# Reading a nanobody interface on a MIP18 family-like protein

Let's begin with the surface our binder covers. On the target, a MIP18 family-like domain-containing protein from Hyphomicrobiales, it runs from an N-terminal helix, across several strands, to a loop near the C-terminus, mixing hydrophobic side chains with charged ones. Every structure and outcome we discuss is computed, and nothing has been measured.

Here is the target: MREAFQQAEVIERIRQQLSSVIDPEIGRGIVEMGLIYLIEAGPAGDVHIMMTTTTKGCPASAFLADAVRACAGSVIGVTNVDVELTYDPPWNPSMMAP

And here is the starting binder, a 119-residue nanobody: QLQLVESGGGLVQAGGSLRLSCTASGRTIAMGWFRQGPGKEREFVALIFWPRSRTYYADSVKGRFTISRDNAKNTLYLQMNSLKSEDTAVYYCAASRDFMGYPEALQYWGKGTRVTVSS

Folding the sequences together gives this model.
Amino acid sequence: MREAFQQAEVIERIRQQLSSVIDPEIGRGIVEMGLIYLIEAGPAGDVHIMMTTTTKGCPASAFLADAVRACAGSVIGVTNVDVELTYDPPWNPSMMAP
Amino acid sequence: QLQLVESGGGLVQAGGSLRLSCTASGRTIAMGWFRQGPGKEREFVALIFWPRSRTYYADSVKGRFTISRDNAKNTLYLQMNSLKSEDTAVYYCAASRDFMGYPEALQYWGKGTRVTVSS
């Protein structure tokens, strides 16, 4: 936790890169849609991302998770990325950016 | 807008306990507590994330304070035990609908509740 707070620059760069990933079902950025629940970064460049999809069991979920992993891994300082899909809480449209 | 309402502040003797509550008007992914003591800058106290109920604490409160949440009631708690005079502060609830891994990313803030610890 304290390391993640000190890694705010890396986390923000990851968020910026993830803004380019588009949900193929909706056609909007996954960050704007509120699909990224959490980004953590440790001092060794180990990154953990919790994300969701608009519907459980969506065929695109593996594609999106792989895209997120590759995108976050492109950020300088990142050594590995673990992407976790979760549906708790389930996503709803109120989670989208205004 | 998401509204946050704190309660539970008051006067308590050193060594005593107090529980703070914060009710949110809607669903949140992250909720936390911050505090500002007399003449001091606001500082992080504790944070909890809905996914897997992960918790984080400032070193100064670790082992003495416990953060928790009741998702059905949209309510955050801070159980404060073994209180010290340096815990005297206004305690603020903060929350966001998403979280980017650092406390400055919290978007919504309550008005605060005052805790005074007498020695």

Numbering is sequential along each chain and follows no antibody scheme. At each step, a script makes substitutions in the best binder so far, which we call the baseline.

## 1. L47K and P103M

We start with L47K and P103M. The binder's L47 and P103 both rest against target F5.

This variant is predicted to associate less readily than the baseline, so we set it aside. It has no reliable pose to inspect. Placing a charge beside an aromatic ring could be costly, as could freeing a proline-constrained loop.

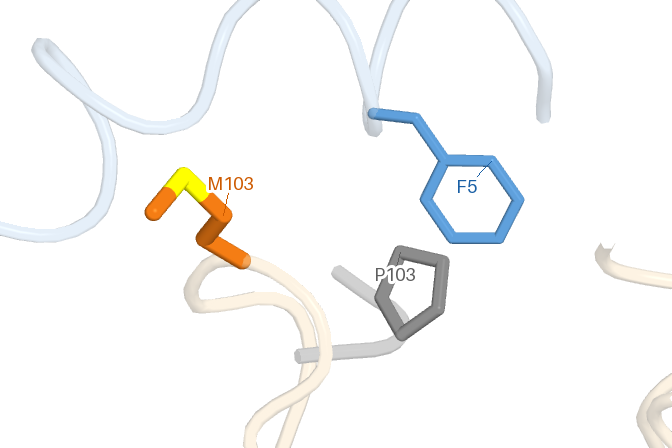
P103M near target F5, with the variant laid onto the earlier pose, the old side chain gray, the new one orange and the target blue. Here and below, any dashes link polar atoms that lie close in one sampled model; a bond that most other predictions lack is treated as absent in the text.

## 2. Y56I and F99L

Next come Y56I and F99L. Binder Y56 hydrogen-bonds to target E40, while binder F99 pairs backbone to backbone with target Y37.

The model expects binding to fall, and the baseline stays. The new pose is uncertain. Isoleucine lacks tyrosine's hydroxyl and both positions lose a ring, so either substitution might be responsible.

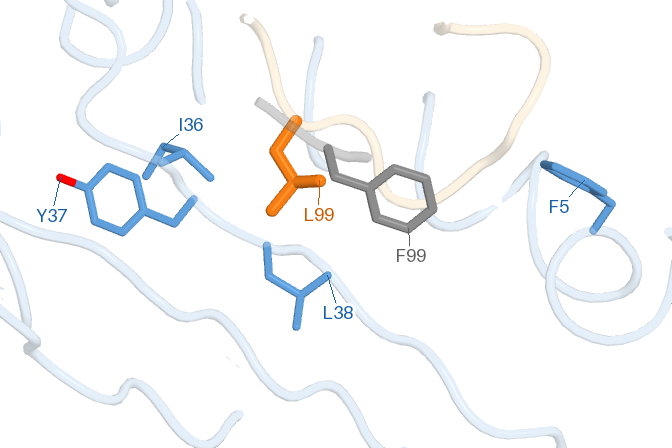
F99L beside target F5, I36, Y37 and L38.

## 3. D98V and F99Y

Now take D98V with F99Y. Binder D98 only grazes target I36 and Y37, and binder F99 has its backbone bond to that same tyrosine.

Against the target, this variant is predicted to perform better, and it becomes our baseline. Binder V98 packs against target I36 and Y37, and binder Y99 makes backbone bonds to both target Y37 and I39. The pose shifts, trading several contacts elsewhere. Valine probably suits this hydrophobic patch better than aspartate does, though we cannot separate the two substitutions.

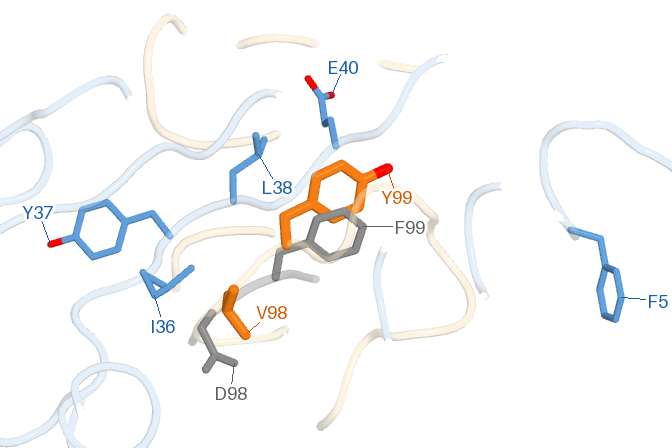
D98V and F99Y among target F5, I36, Y37, L38 and E40.

## 4. Y56R and V98L

This step combines Y56R and V98L. In the shifted pose, binder Y56 hardly reaches target E40, while binder V98 sits on target I36 and Y37.

Checked in silico, the pair looks like an upgrade, and we carry both forward. Binder R56 finds no lasting partner, but L98 spreads across target R15 and I36 through I39. The binder's W50, Y99 and M100 also gain packing. Leucine's longer reach is a plausible explanation, although the arginine may contribute.

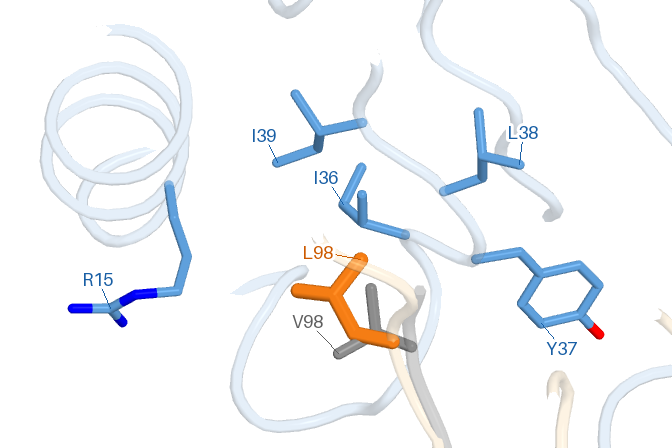
V98L with target R15, I36, Y37, L38 and I39.

## 5. R97N and Y102V

Consider R97N and Y102V. Binder R97 hydrogen-bonds to the backbone of target S94 and leans on target M95. Binder Y102 bonds to target Q7 and touches target A8.

The predicted effect on binding is about neutral, so the baseline stands. Binder N97 still touches target M95 and now bonds to its backbone, perhaps a fair exchange. Binder V102 has no stable contact, and G101 loses its backbone bond to target I39. The contacts don't explain why those losses cost so little.

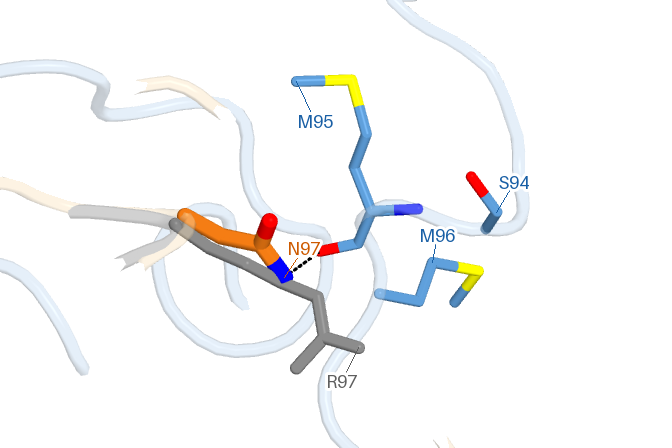
R97N alongside target S94, M95 and M96.

## 6. R52H and R54N

With R52H and R54N, we turn to two salt bridges: binder R52 to target E84, and binder R54 to target E40.

Applied to the baseline, these substitutions yield a looser predicted binder, and we drop them. Neither new residue holds on to the target. These glutamates likely favor long, positively charged partners.

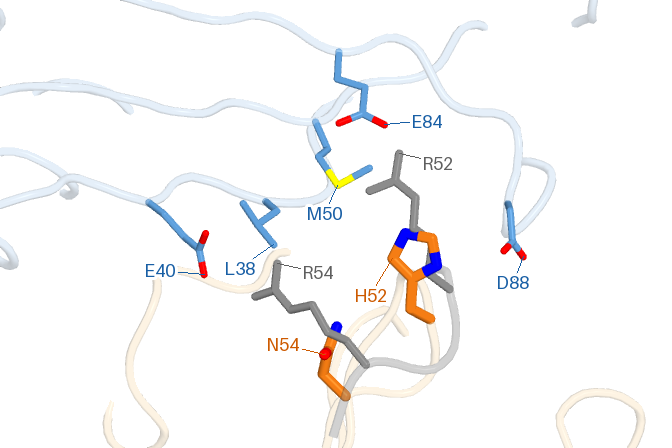
R52H and R54N with target L38, E40, M50, E84 and D88.

## 7. P51V and M100S

What about P51V with M100S? Binder P51 lies against target M50 and P89, and binder M100 covers I11, E12 and R15 on the target's helix.

The variant is predicted to associate far less readily, so we keep the baseline. Binder S100 only brushes target I11, while binder V51 meets target Y37, L38 and M50. The pose shifts, and the binder's R27 and I29 lose contacts. Lost helix packing and a less constrained loop may both matter.

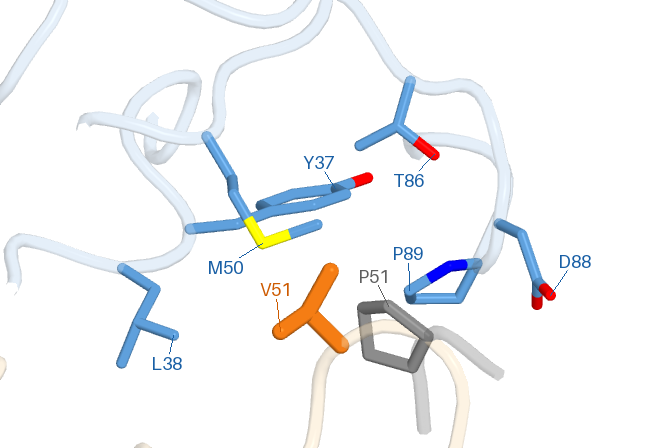
P51V among target Y37, L38, M50 and P89.

## 8. R54Q and G101Y

Here we have R54Q and G101Y. Binder R54 pairs with target E40, and binder G101 shares a backbone hydrogen bond with target I39.

For this pair, the model expects binding to fall sharply, and neither is kept. No dependable pose emerges. One inference is that tyrosine cannot fit where glycine brings the backbones together; glutamine also removes the charge behind a salt bridge.

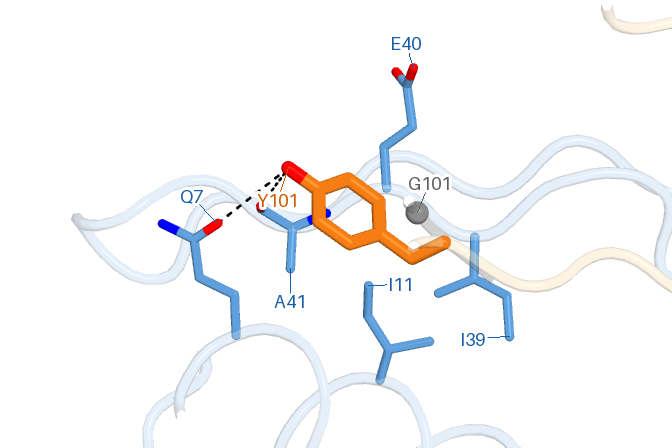
G101Y near target Q7, I11, I39, E40 and A41.

## 9. W50E and P51V

Now W50E accompanies P51V. Binder W50 hydrogen-bonds to target D88 and lies over target D88 and P89. Binder P51 touches target M50 and P89.

In the prediction, this variant performs far worse than the baseline, and we discard it. Binder E50 retains only target P89, and binder V51 again meets target Y37, L38 and M50. The pose shifts, stripping packing from binder R27 and I29. Repulsion between the new glutamate and target D88 could compound the loss of the proline.

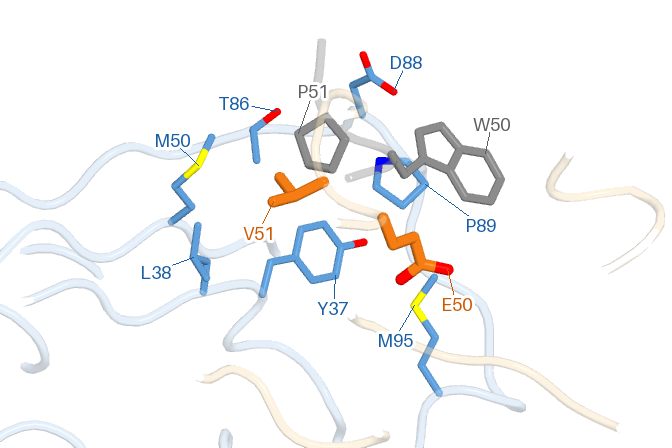
W50E and P51V with target Y37, L38, M50, D88 and P89.

## 10. R97W and Y99F

Our next pair is R97W and Y99F. Binder R97 engages target S94 and M95. Binder Y99 makes backbone bonds to target Y37 and I39 and rests on target L38.

By computation, this looks like a downgrade, so the baseline holds. Binder F99 preserves the tyrosine's contacts, whereas W97 exchanges the arginine's for packing on target A97. Losing the hydrogen bond to that loop may be the cost, but we cannot rule out the missing hydroxyl.

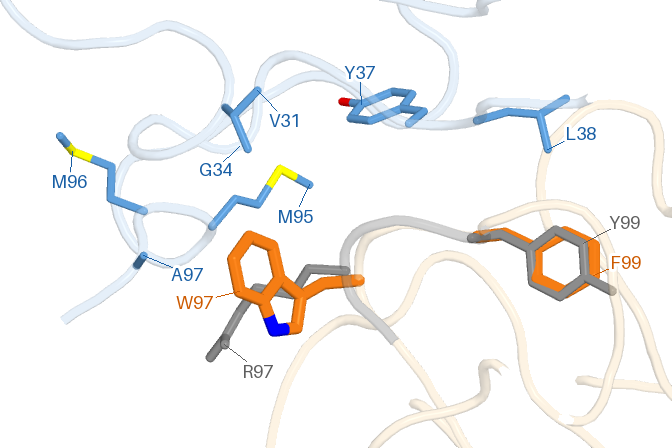
R97W and Y99F near target Y37, L38, M95 and A97.

## 11. F49L

This step has a single substitution, F49L. The binder's F49 packs against target L38.

The predicted effect on binding is strongly favorable, and L49 joins the baseline. Yet the leucine scarcely touches target L38, so the contacts don't explain the gain. Perhaps a smaller side chain relieves crowding and lets its neighbors settle. Whatever the mechanism, here we can credit one substitution.

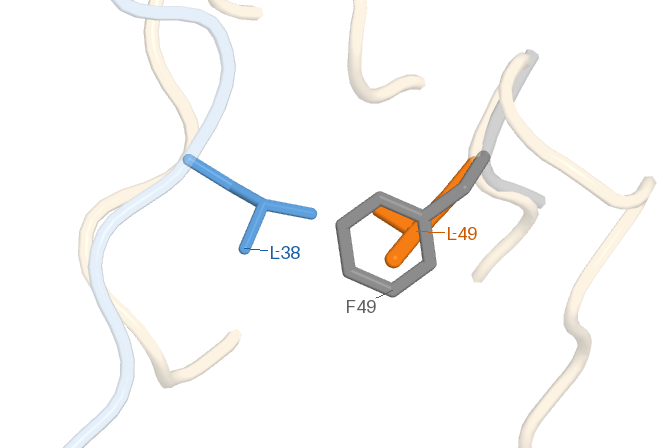
F49L next to target L38.

## 12. L98E

Now for L98E. Binder L98 spans target R15 and the stretch from I36 to I39.

Applied to this binder, L98E yields looser modelled binding, so leucine stays. The glutamate forms a salt bridge with target R15 but gives up the whole hydrophobic stretch. Apparently the charge pair does not repay the lost packing and the cost of taking a carboxylate out of water.

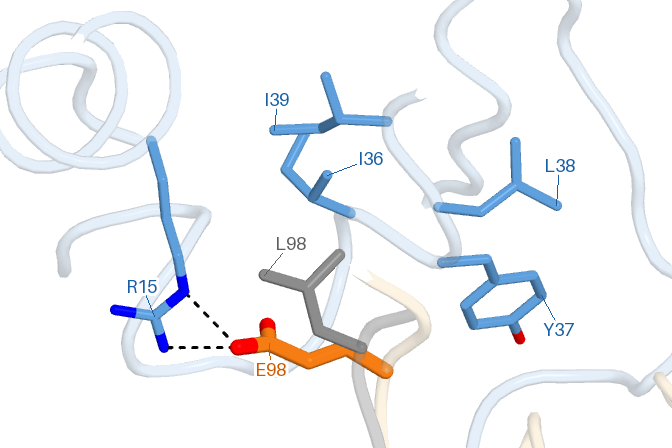
L98E with target R15, I36, Y37, L38 and I39.

## 13. R27M and I29W

We move to R27M and I29W. Binder R27 lies on target P89 and M95 and bonds to the backbone of target P90. Binder I29 contacts target Y37 and P89.

This variant is expected to associate much less readily, and we leave it behind. Binder M27 keeps only target M95. Binder W29 adds target L38, M50 and T86, while binder P51 loses its hold on target M50. The tryptophan may be displacing a neighbor, and methionine cannot replace arginine's hydrogen bond. Touching more of the target is no guarantee of improvement.

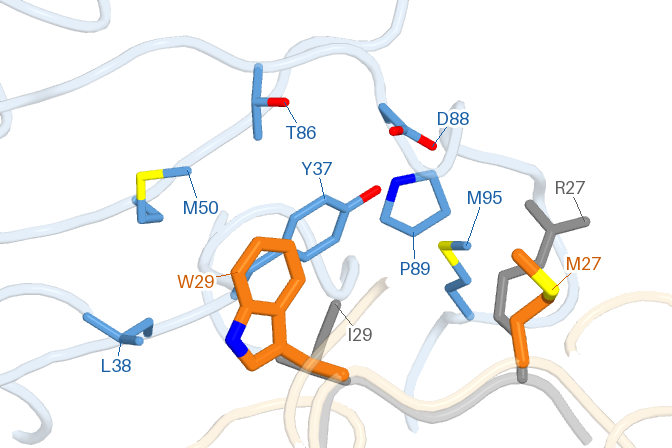
R27M and I29W among target Y37, L38, M50, T86, P89 and M95.

## 14. I29L and R52G

Take I29L with R52G. Binder I29 sits against target Y37 and P89, and binder R52 bridges to target E84.

The model expects binding to drop steeply, leaving the baseline unchanged. Binder L29 keeps the same partners, but G52 has none, and binder P51 and R97 lose packing. Glycine removes the salt bridge and may slacken its loop, though leucine's different shape could also count.

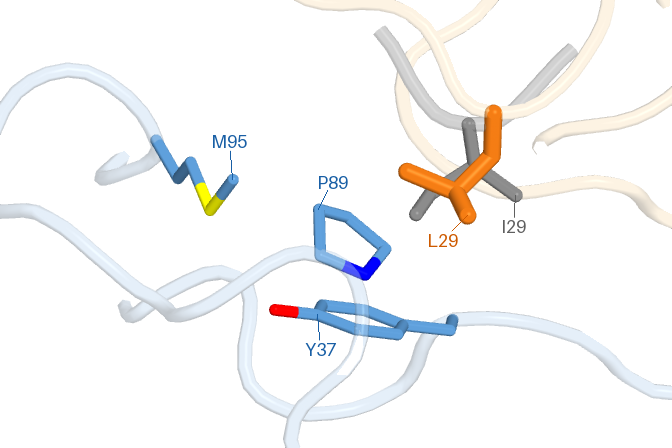
I29L beside target Y37, P89 and M95.

## 15. W50F and R54A

Next are W50F and R54A. Binder W50 covers target D88 and P89, hydrogen-bonding to the aspartate, and binder R54 pairs with target E40.

Against the target, the variant's predicted performance is worse, so we pass on it. Binder F50 touches only target P89, and binder A54 has no steady partner. Two target carboxylates lose their polar contacts, which probably accounts for the decline.

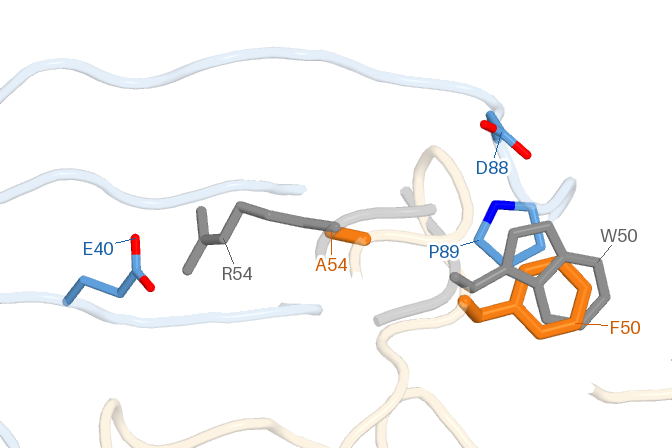
W50F and R54A with target E40, D88 and P89.

## 16. R52H and L98Y

Here R52H comes with L98Y. Binder R52 has its salt bridge to target E84, and binder L98 covers target R15 and I36 through I39.

Checked in silico, this looks like a major downgrade, and neither substitution is retained. Binder H52 touches and hydrogen-bonds to target E84, but binder Y98 packs only against target Y37. The ring may fit poorly where leucine nestles, and a mostly neutral histidine may be a weak stand-in for arginine.

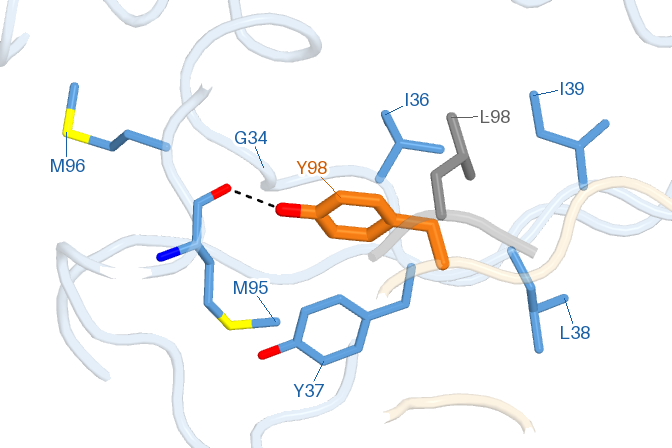
L98Y near target I36, Y37, L38, I39 and M95.

## 17. P51I and Y99F

Consider P51I with Y99F. Binder P51 meets target M50 and P89, while binder Y99 runs along target Y37, L38 and I39.

The computed effect on binding is detrimental, and we stay with the baseline. Binder F99 again keeps the tyrosine's contacts. Binder I51, like valine before it, trades target P89 for Y37 and L38. That pattern suggests proline suits this loop, although it is never replaced on its own.

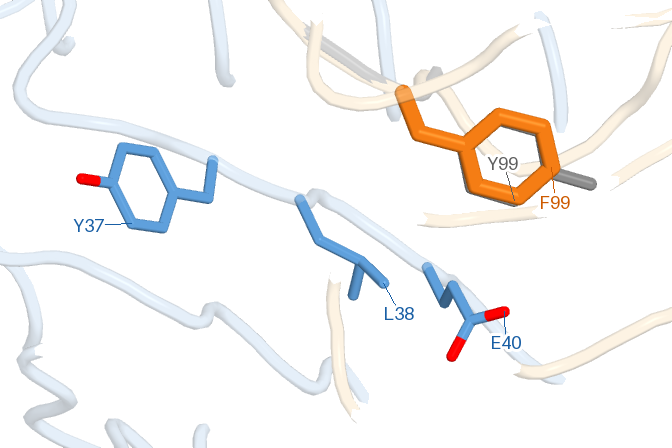
Y99F beside target Y37, L38 and E40.

## 18. L98I

With L98I, we swap isomers where the binder's leucine contacts target R15 and I36 through I39.

This substitution yields a binder predicted to be roughly equivalent to the baseline, which we keep. Binder I98 only skims target I36, Y37 and L38. Some packing disappears elsewhere, while binder R52 gains a backbone hydrogen bond with target D88. That might compensate, but the contacts don't fully explain the tie.

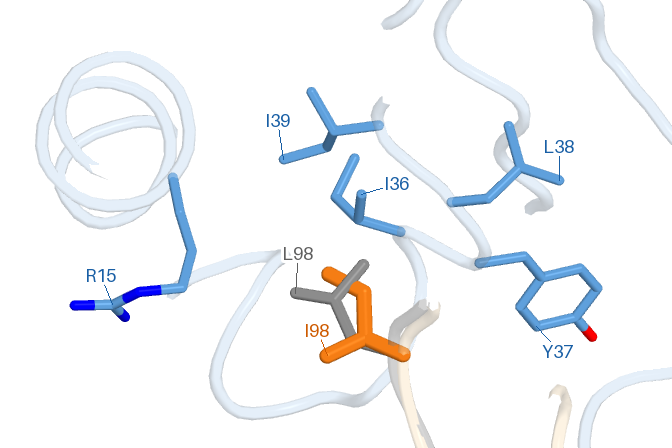
L98I with target R15, I36, Y37, L38 and I39.

## What this target wants

The best design overall is the baseline from step 11, carrying F49L, Y56R, D98L and F99Y relative to the start. It is predicted to bind far better than the start, and its interface is modelled with confidence.

Here is its sequence: QLQLVESGGGLVQAGGSLRLSCTASGRTIAMGWFRQGPGKEREFVALILWPRSRTRYADSVKGRFTISRDNAKNTLYLQMNSLKSEDTAVYYCAASRLYMGYPEALQYWGKGTRVTVSS

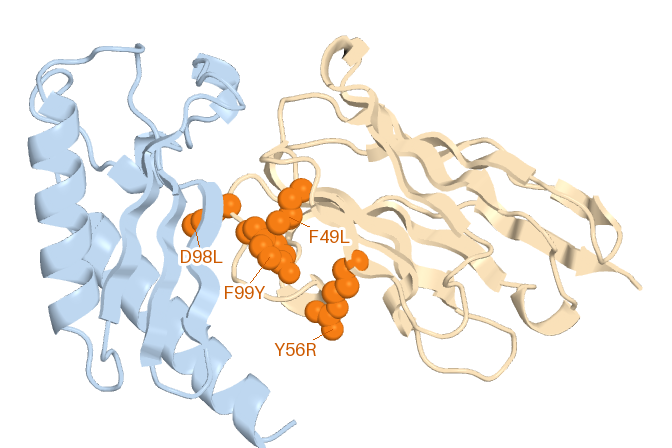
The whole final complex, with the target pale blue, the binder pale orange and the side chains that differ from the start as orange spheres.

At the center, the predictions favor a branched aliphatic side chain at binder position 98, facing target I36 through I39. Leucine and isoleucine fare about equally, while glutamate fares worse despite its salt bridge. At binder position 49, they strongly favor leucine over phenylalanine. These are our firmest lessons, because single substitutions support them.

The rest we infer from pairs. The predictions favor keeping binder Y99 and G101, whose backbones bond to the target's strand, and the long hydrophobic M100 against its helix. They favor binder R27, I29, W50 and P51 around target P89, with the tryptophan also bonding to target D88. They also favor arginines at binder positions 52 and 54, opposite target E84 and E40. Binder position 56 needs no steady contact, and N97 with V102 appears tolerated.

As for what to avoid, the predictions argue against acids at binder positions 50 and 98, and against losing the proline at 51 or the salt bridges nearby. Variants that put large aromatic rings at binder positions 29, 97, 98 or 101 also fare worse, though each carries a second substitution that may share the blame.